Researcher: The target is a bacterial CoA-binding domain-containing protein.

Target sequence: MDKAKIKKILFPRSIAVVGASEDRGKLGYNITENLLKLEFPGEVYLINPKHQEVFGRKSFPTLDSIGTSVDLVLSAVGAEATVEVAKKCAELDIDALVAYAASFREVGQDGSMLERELKAVAQESGLAV

Starting minibinder: MSEEEIEEYLEMFRRSKVIYQALYNSEGGKEDTIISKLYKAFKKALKEVEKDPEKAKEKYEELLDALA

Predicted structure:
């Protein structure tokens, strides 16, 4: 793994949360709330295509709508959607992704296929996962 | 190291600790996961650097080498 990309996983200056939500029933609720409560001292971009604000902060509909690159993407969406997030990261030359909410193994055989697809996208693009 | 360099490293460790603390808390404090290990490593590193700020760069390099 490229040392520069590992630095972005370990020491990011900016992050984007895909699937950020203030809805307690959503996968992204806990990570979004905890990040804001702990007051991350770098830049935080919340990504949610359905809402313009999350916890009173601006929400962006897509990763590319932020208008700047980010060091690390946190995916708080399901396994299928996380594969699409990884593809978007590759398109945008974002080097680091944490698949927080995706439970690939819990989806059974379909989850194993999705995990292999995610790793193939990462290998082809140099994305650190 | 200058005071400015020390503060830059402290901010790096603070950022890392907050991200992985947020992830750790969001998993309900699940132990023996890569997230829990990263959170605890950054928490420990931040405490050590706060006690001995002149070692900030050394600690950064140690973590980078250990986790790479």
């Amino acid at each position: 793994m490229d040392k520069a990309k590992i630095k972005k996983i370990l020491f990011p200056r900016s992050i984007a949360v895909v699937g950020a939500s203030e809805d307690r029933g959503k996968l992204g609720y806990n990570i979004t709330e905890n990040l804001l409560k702990l007051e991350f001292p770098g830049e935080v971009y919340l990504i949610n295509p359905k809402h313009q604000e999350v916890f009173g902060r601006k929400s962006f509909p897509t990763l590319d709508s932020i208008g700047t690159s980010v060091d690390l993407v946190l995916s708080a969406v399901g396994a299928e959607a996380t594969v699409e997030v990884a593809k978007k990261c590759a398109e945008l030359d974002i080097d680091a992704l944490v698949a927080y909410a995706a439970s690939f193994r819990e989806v059974g055989q379909d989850g194993s296929m999705l995990e292999r697809e995610l790793k193939a996208v990462a290998q082809e693009s140099g994305l650190a996962v | 190291m200058s005071e400015e360099e020390i503060e830059e490293y402290l901010e790096m460790f603070r950022r890392s600790k907050v991200i992985y603390q947020a992830l750790y808390n969001s998993e309900g404090g699940k132990e023996d996961t890569i997230i829990s290990k990263l959170y605890k490593a950054f928490k420990k590193a931040l405490k050590e650097v706060e006690k001995d700020p002149e070692k900030a760069k050394e600690k950064y390099e140690e973590l980078l080498d250990a986790l790479a």

Modeller: Every structure and outcome here comes from computational prediction, with no binding measurements behind it.

Researcher: What does p.Met12Tyr do in the binder's first helix?

Modeller: It is predicted to be helpful, and this mutant becomes the current lead. Met12 only grazes target Phe11, whereas Tyr12 rests against both Phe11 and Arg13 of the target. Binder Leu64 also gains contact with that phenylalanine. A broad aromatic ring probably covers this loop better than a slender, flexible methionine.

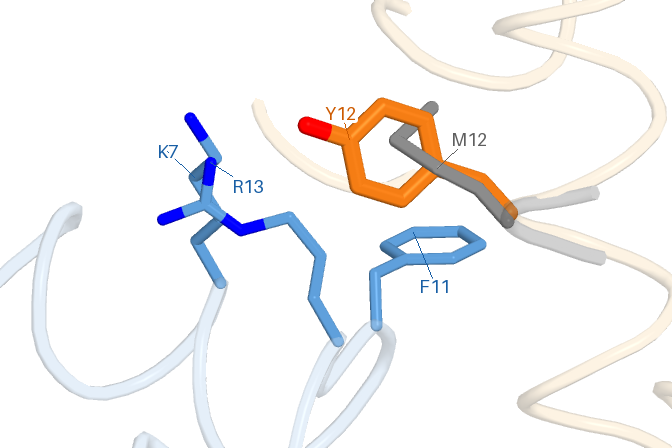
The p.Met12Tyr change near target Lys7, Phe11 and Arg13, with the old binder overlaid on the new pose, the old side chain gray, the new one orange and target residues blue. Each close-up shows one of several predicted models, with close polar atoms joined by dashes; a bond that most other predictions lack is treated as absent in the text.

Researcher: And p.Ile34Leu, in the second helix?

Modeller: It scores about level with the current lead, so Ile34 stays. The isoleucine has no consistent partner on the target, while leucine reaches target Leu118. Moving the side chain's branch point adds a hydrophobic contact, but without evident benefit.

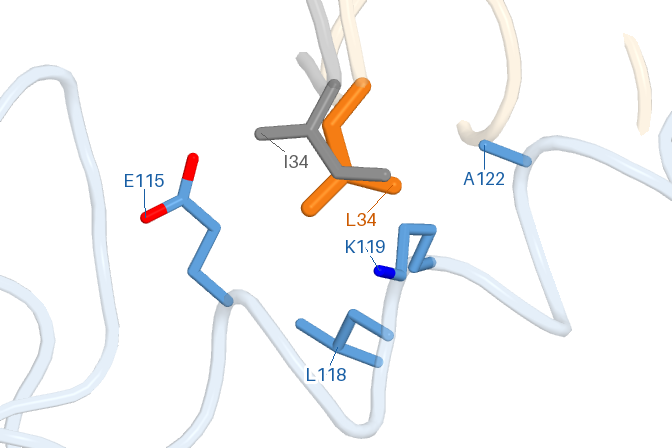
The p.Ile34Leu change with target Glu115, Leu118, Lys119 and Ala122.

Researcher: How does p.Arg15Leu + p.Leu64His fare, spanning the first and third helices?

Modeller: It scores far below the current lead. Binder Arg15 hydrogen-bonds to the backbone of target Pro12 and lies against target Arg13, Phe40, Pro41 and Gly42. Leucine gives up the bond and the glycine contact. Binder His64 bonds to the backbone of target Lys3 but loses the leucine's contacts with target Ile6 and Phe11, and the salt bridge from binder Asp65 to target Lys3 disappears. Either change could be responsible.

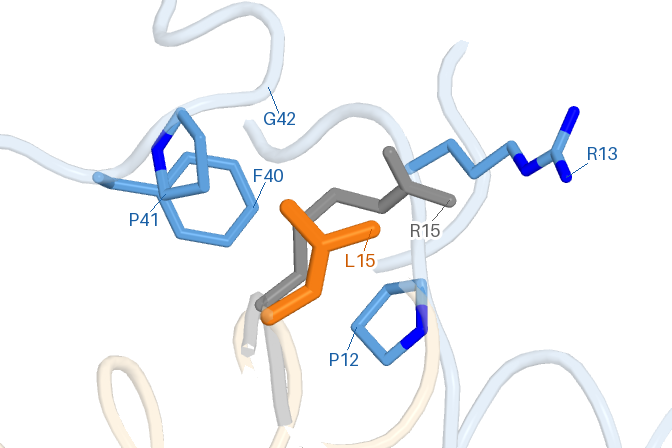
The p.Arg15Leu change with target Pro12, Arg13, Phe40, Pro41 and Gly42.

Researcher: What about p.Arg15Gln alone?

Modeller: The modelled interaction gets much weaker. Glutamine hydrogen-bonds to target Arg13 and still meets target Phe40 and Pro41, but the links to Pro12 and Gly42 are gone. Binder Val18 also loses touch with target Pro41. A shorter, neutral side chain seems a poor substitute for arginine across these two target loops.

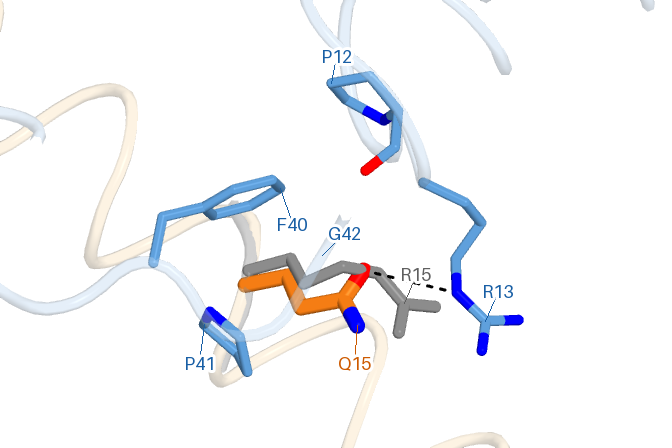
The p.Arg15Gln change beside target Pro12, Arg13, Phe40, Pro41 and Gly42.

Researcher: What happens with p.Lys37Asp in the second helix?

Modeller: That mutant is inferior by the score. Neither side chain holds a stable contact with the target, although binder Leu64 loses its contact with target Phe11. Charge reversal or aspartate's low helix propensity might matter, but the local contacts do not explain the result.

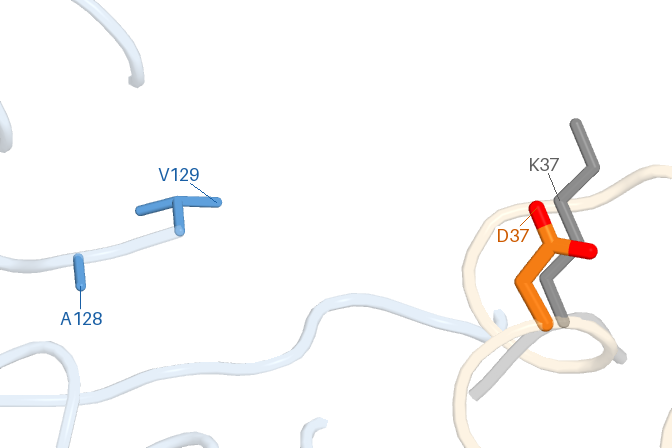
The p.Lys37Asp change with target Ala128 and Val129.

Researcher: And p.Glu4Lys + p.Leu64Ile, in the first and third helices?

Modeller: This mutant scores above the current lead and replaces it, so both changes carry forward. Binder position 4 has no lasting target contact with either charge. Binder Ile64 sits against target Lys3, Ile6, Lys7 and Phe11, just as leucine does. The contacts leave the gain unexplained, and neither change can be credited separately.

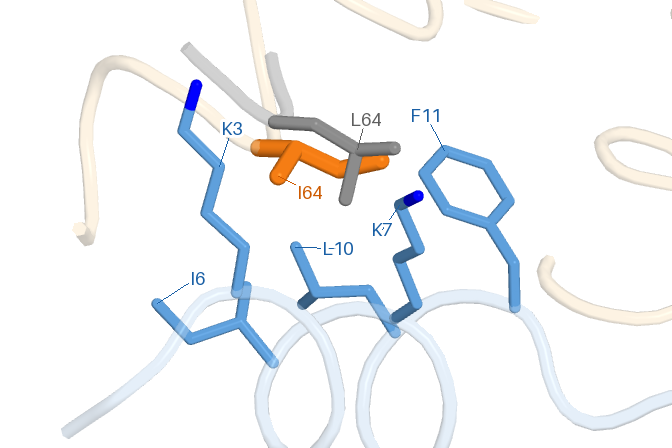
The p.Leu64Ile change with target Lys3, Ile6, Lys7, Leu10 and Phe11.

Researcher: How about p.Phe13Leu + p.Leu23Arg, both in the first helix?

Modeller: The pair is predicted to be very harmful. Binder Phe13 leans on target Phe11, which the smaller leucine hardly reaches. At binder position 23, arginine trades the leucine's contacts with target Ile31 and Tyr100 for one with Val98. Target Asn34 also switches its hydrogen bond from binder Ser26 to binder Asn25. Lost aromatic packing and a charge among hydrophobic residues are both plausible costs, but this mutant cannot separate them.

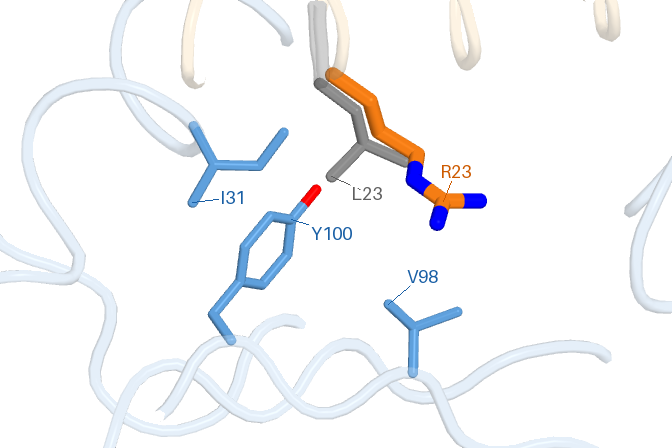
The p.Leu23Arg change with target Ile31, Val98 and Tyr100.

Researcher: What does p.Tyr20Lys do in that same helix?

Modeller: It is greatly inferior by the score. Binder Tyr20 hydrogen-bonds to the backbone of target Ile9, whereas lysine bonds to the backbone of target Leu10 and rests against that residue. Binder Arg15 meanwhile loses its links to target Pro12 and Gly42. A neighbouring hydrogen bond apparently cannot replace the one positioned by tyrosine's rigid ring.

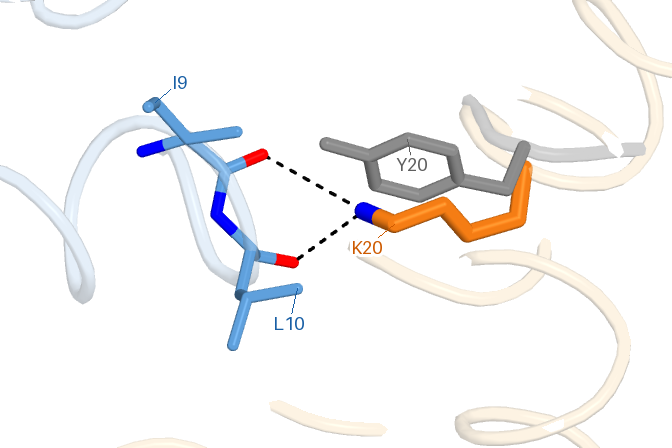
The p.Tyr20Lys change with target Ile9 and Leu10.

Researcher: And p.Ser16Asp + p.Gln21Phe, also in the first helix?

Modeller: Together they make the modelled interaction far weaker. Binder Phe21 keeps the glutamine's contact with target Leu38. Binder Asp16 still touches target Phe11 but loses the serine's hydrogen bond to the target Leu10 backbone. Nearby, binder Tyr12, Phe13 and Arg15 lose their links to target Arg13, Phe11 and Pro12, respectively. Charged aspartate cannot donate a hydrogen bond as serine does, which may unsettle this patch, though the phenylalanine could also contribute.

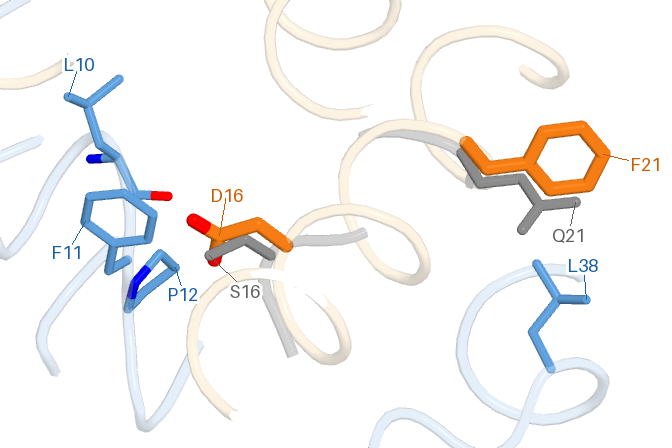
The p.Ser16Asp + p.Gln21Phe changes with target Leu10, Phe11, Pro12 and Leu38.

Researcher: Where does p.Arg15Phe land?

Modeller: It scores far below the current lead. The ring preserves arginine's packing against target Arg13, Phe40, Pro41 and Gly42, but cannot make its hydrogen bond to Pro12. The backbone of binder Glu8 gains a bond to target Arg13, while binder Ile19 parts from target Ile15. Covering the same residues appears insufficient, suggesting that arginine's charged, polar tip or its flexibility matters.

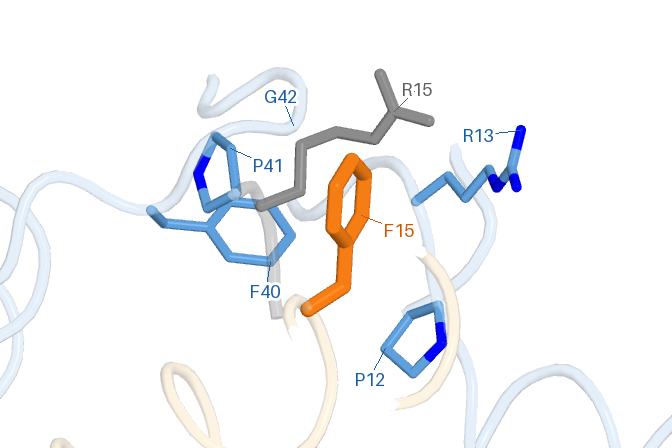
The p.Arg15Phe change among target Pro12, Arg13, Phe40, Pro41 and Gly42.

Researcher: What about p.Ile19Leu in the first helix?

Modeller: This mutant is superior by the score and becomes the current lead. Both side chains nestle against target Pro12, Ile15 and Phe40, so no new partner accounts for the gain. Leucine may fit this hydrophobic patch more comfortably, and it generally suits a helix better than beta-branched isoleucine.

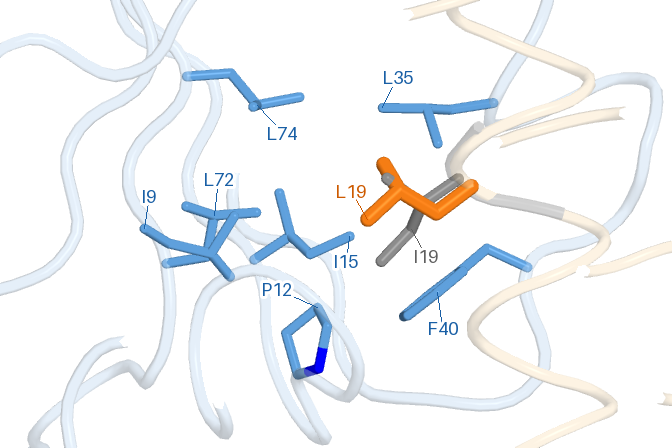
The p.Ile19Leu change with target Ile9, Pro12, Ile15, Leu35, Phe40, Leu72 and Leu74.

Researcher: How does p.Tyr20Ile compare?

Modeller: It is predicted to be severely harmful. Isoleucine loses the tyrosine's bond to the target Ile9 backbone and finds no dependable contact of its own. Although some contacts form elsewhere, binder Leu19 loses target Phe40, and binder Phe42 loses target Leu10 and Phe11. Taken with the lysine mutant, this suggests the position needs tyrosine's combination of reach, shape and hydroxyl group.

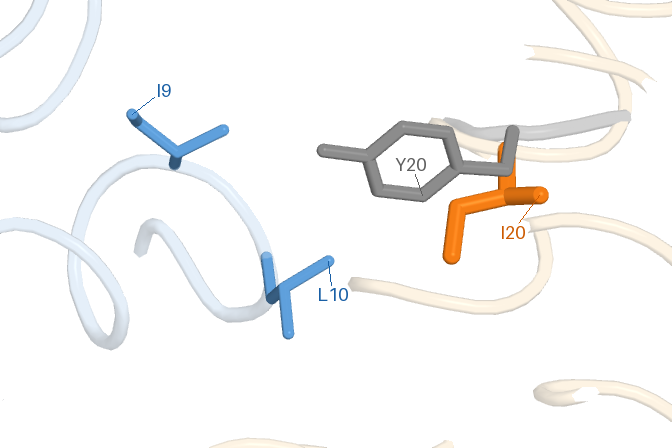
The p.Tyr20Ile change beside target Ile9 and Leu10.

Researcher: And p.Ser26Pro, further along the first helix?

Modeller: The modelled interaction gets weaker. Binder Ser26 sits against target Asn30 and Ile31, hydrogen-bonding to the latter's backbone and to target Asn34. Proline keeps none of this, although the backbone of binder Ala22 picks up a bond to target Asn34. The missing hydroxyl and proline's tendency to distort helices are both likely factors.

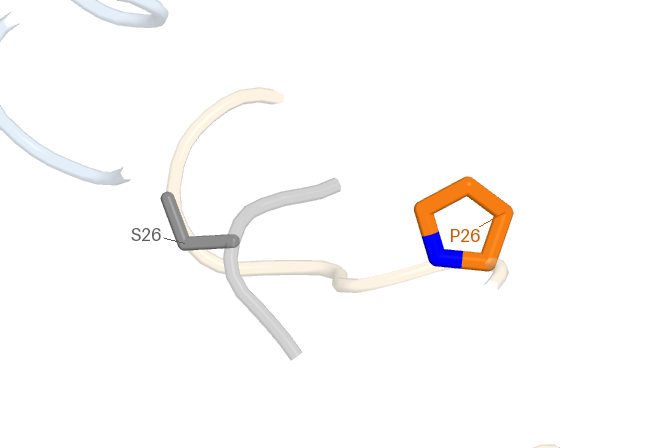
The p.Ser26Pro change, with the old binder overlaid on the new pose and no target residue near enough to draw.

Researcher: What does p.Arg15Pro + p.Ala68Val do, in the first helix and at the binder's C-terminus?

Modeller: It scores far below the current lead. Binder Pro15 retains target Phe40 and Pro41 but loses the arginine's contacts with target Arg13 and Gly42. Binder Val68 adds target Ile6 to the alanine's contact with target Lys3. Proline within a helix is the likelier culprit, given the other results at that position, but the valine's effect is not isolated.

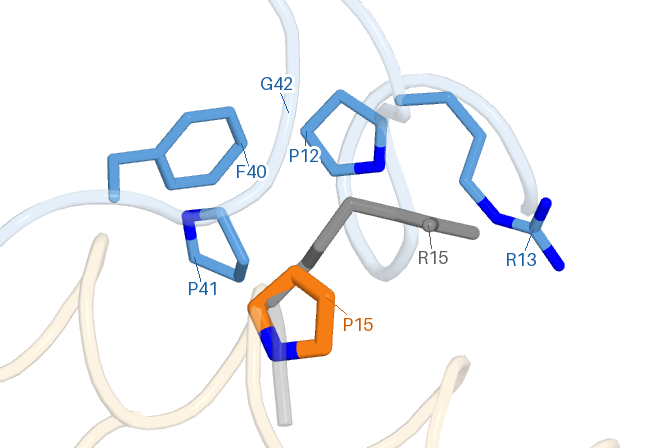
The p.Arg15Pro change with target Pro12, Arg13, Phe40, Pro41 and Gly42.

Researcher: How about p.Arg15Tyr + p.Leu67Ala, in the first and third helices?

Modeller: The mutant is inferior by the score. Tyrosine touches the same target residues as arginine, whose bond to target Pro12 is already absent in the current lead, so that bond alone is unlikely to explain arginine's value. The backbone of binder Glu8 again bonds to target Arg13. Binder Leu67 presses against target Ile6 and Leu10, which alanine merely brushes. The cost could come from reduced hydrophobic packing, the missing arginine or both.

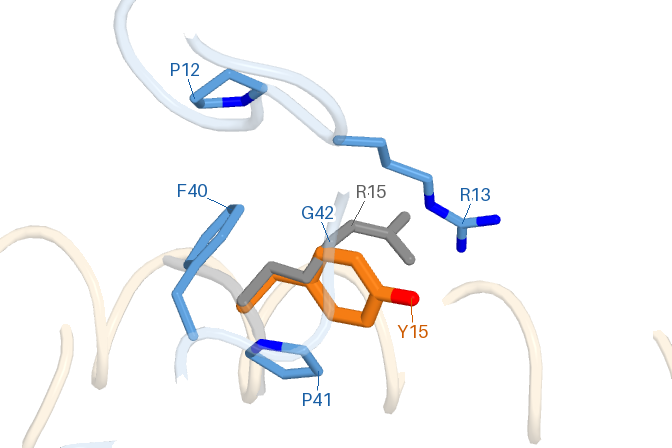
The p.Arg15Tyr change near target Pro12, Arg13, Phe40, Pro41 and Gly42.

Researcher: What happens with p.Gln21Glu?

Modeller: It is predicted to be harmless but brings no gain, so Gln21 stays. Glutamate has nearly the same shape as glutamine and likewise lies against target Leu38. This contact seems to tolerate a negative charge when the side chain's length is preserved.

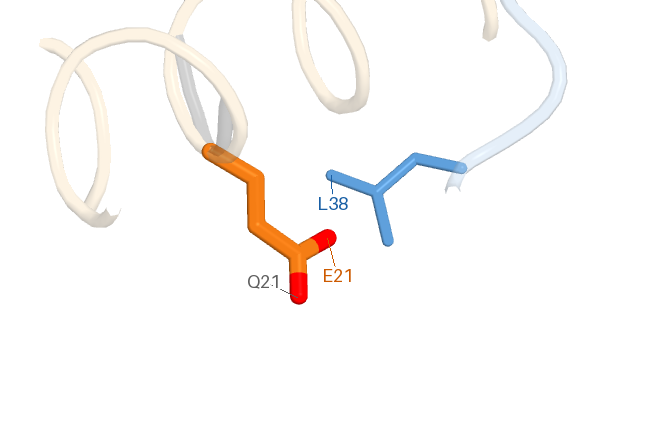
The p.Gln21Glu change with target Leu38.

Researcher: And p.Gln21Asn?

Modeller: It scores below the current lead. Asparagine is one methylene shorter than glutamine and scarcely reaches target Leu38. Contacts also shift elsewhere: binder Leu23 gains target Leu74, for example, while binder Arg15 loses target Gly42 and binder Phe42 loses target Leu10. Alongside the glutamate result, this suggests that reach matters more than charge here.

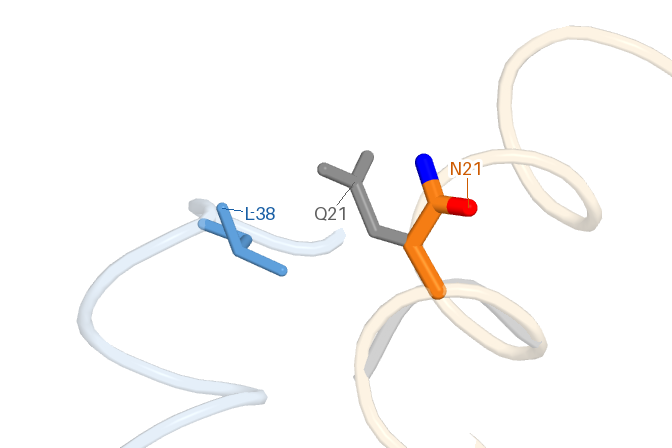
The p.Gln21Asn change beside target Leu38.

Researcher: Which design is best overall?

Modeller: The one carrying p.Glu4Lys + p.Met12Tyr + p.Ile19Leu + p.Leu64Ile. It scores far above the starting design, and its interface is predicted with confidence.

Final sequence: MSEKEIEEYLEYFRRSKVLYQALYNSEGGKEDTIISKLYKAFKKALKEVEKDPEKAKEKYEELIDALA

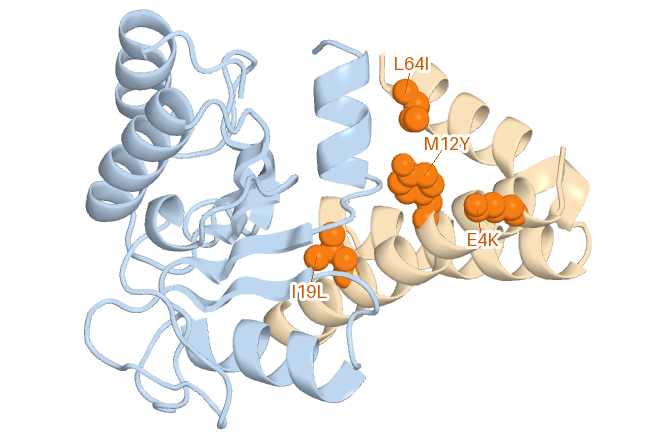
The whole final complex, with the target pale blue, the binder pale orange and side chains that differ from the start as orange spheres.

Researcher: What does this target want from a binder?

Modeller: The predictions favor a first helix that pairs hydrophobic packing with well-placed hydrogen bonds. Aromatic Tyr12 and Phe13 on the binder cover target Phe11. Binder Leu19 is preferred to isoleucine against target Pro12, Ile15 and Phe40, and binder Val18, Ala22 and Leu23 extend the nonpolar face. The hydroxyl-bearing binder residues Ser16, Tyr20 and Ser26 bond to the target backbone at Leu10, Ile9 and Ile31, respectively. Binder position 15 favors arginine, spanning target Arg13 and the loop from Phe40 to Gly42, while position 21 accepts glutamine or glutamate, both long enough to reach target Leu38.

The other helices support this face. Binder Phe42, Tyr60, Ile64 and Leu67 supply bulky side chains around target Ile6, Leu10 and Phe11, and binder Asp65 forms a salt bridge with target Lys3.

On the binder, the predictions argue most strongly against replacing Arg15 or Tyr20, and also against asparagine at 21, proline at 26 and aspartate at 37. Smaller side chains at 13 or 67, aspartate at 16, arginine at 23 and histidine at 64 deserve caution, though the evidence for each comes only from paired changes.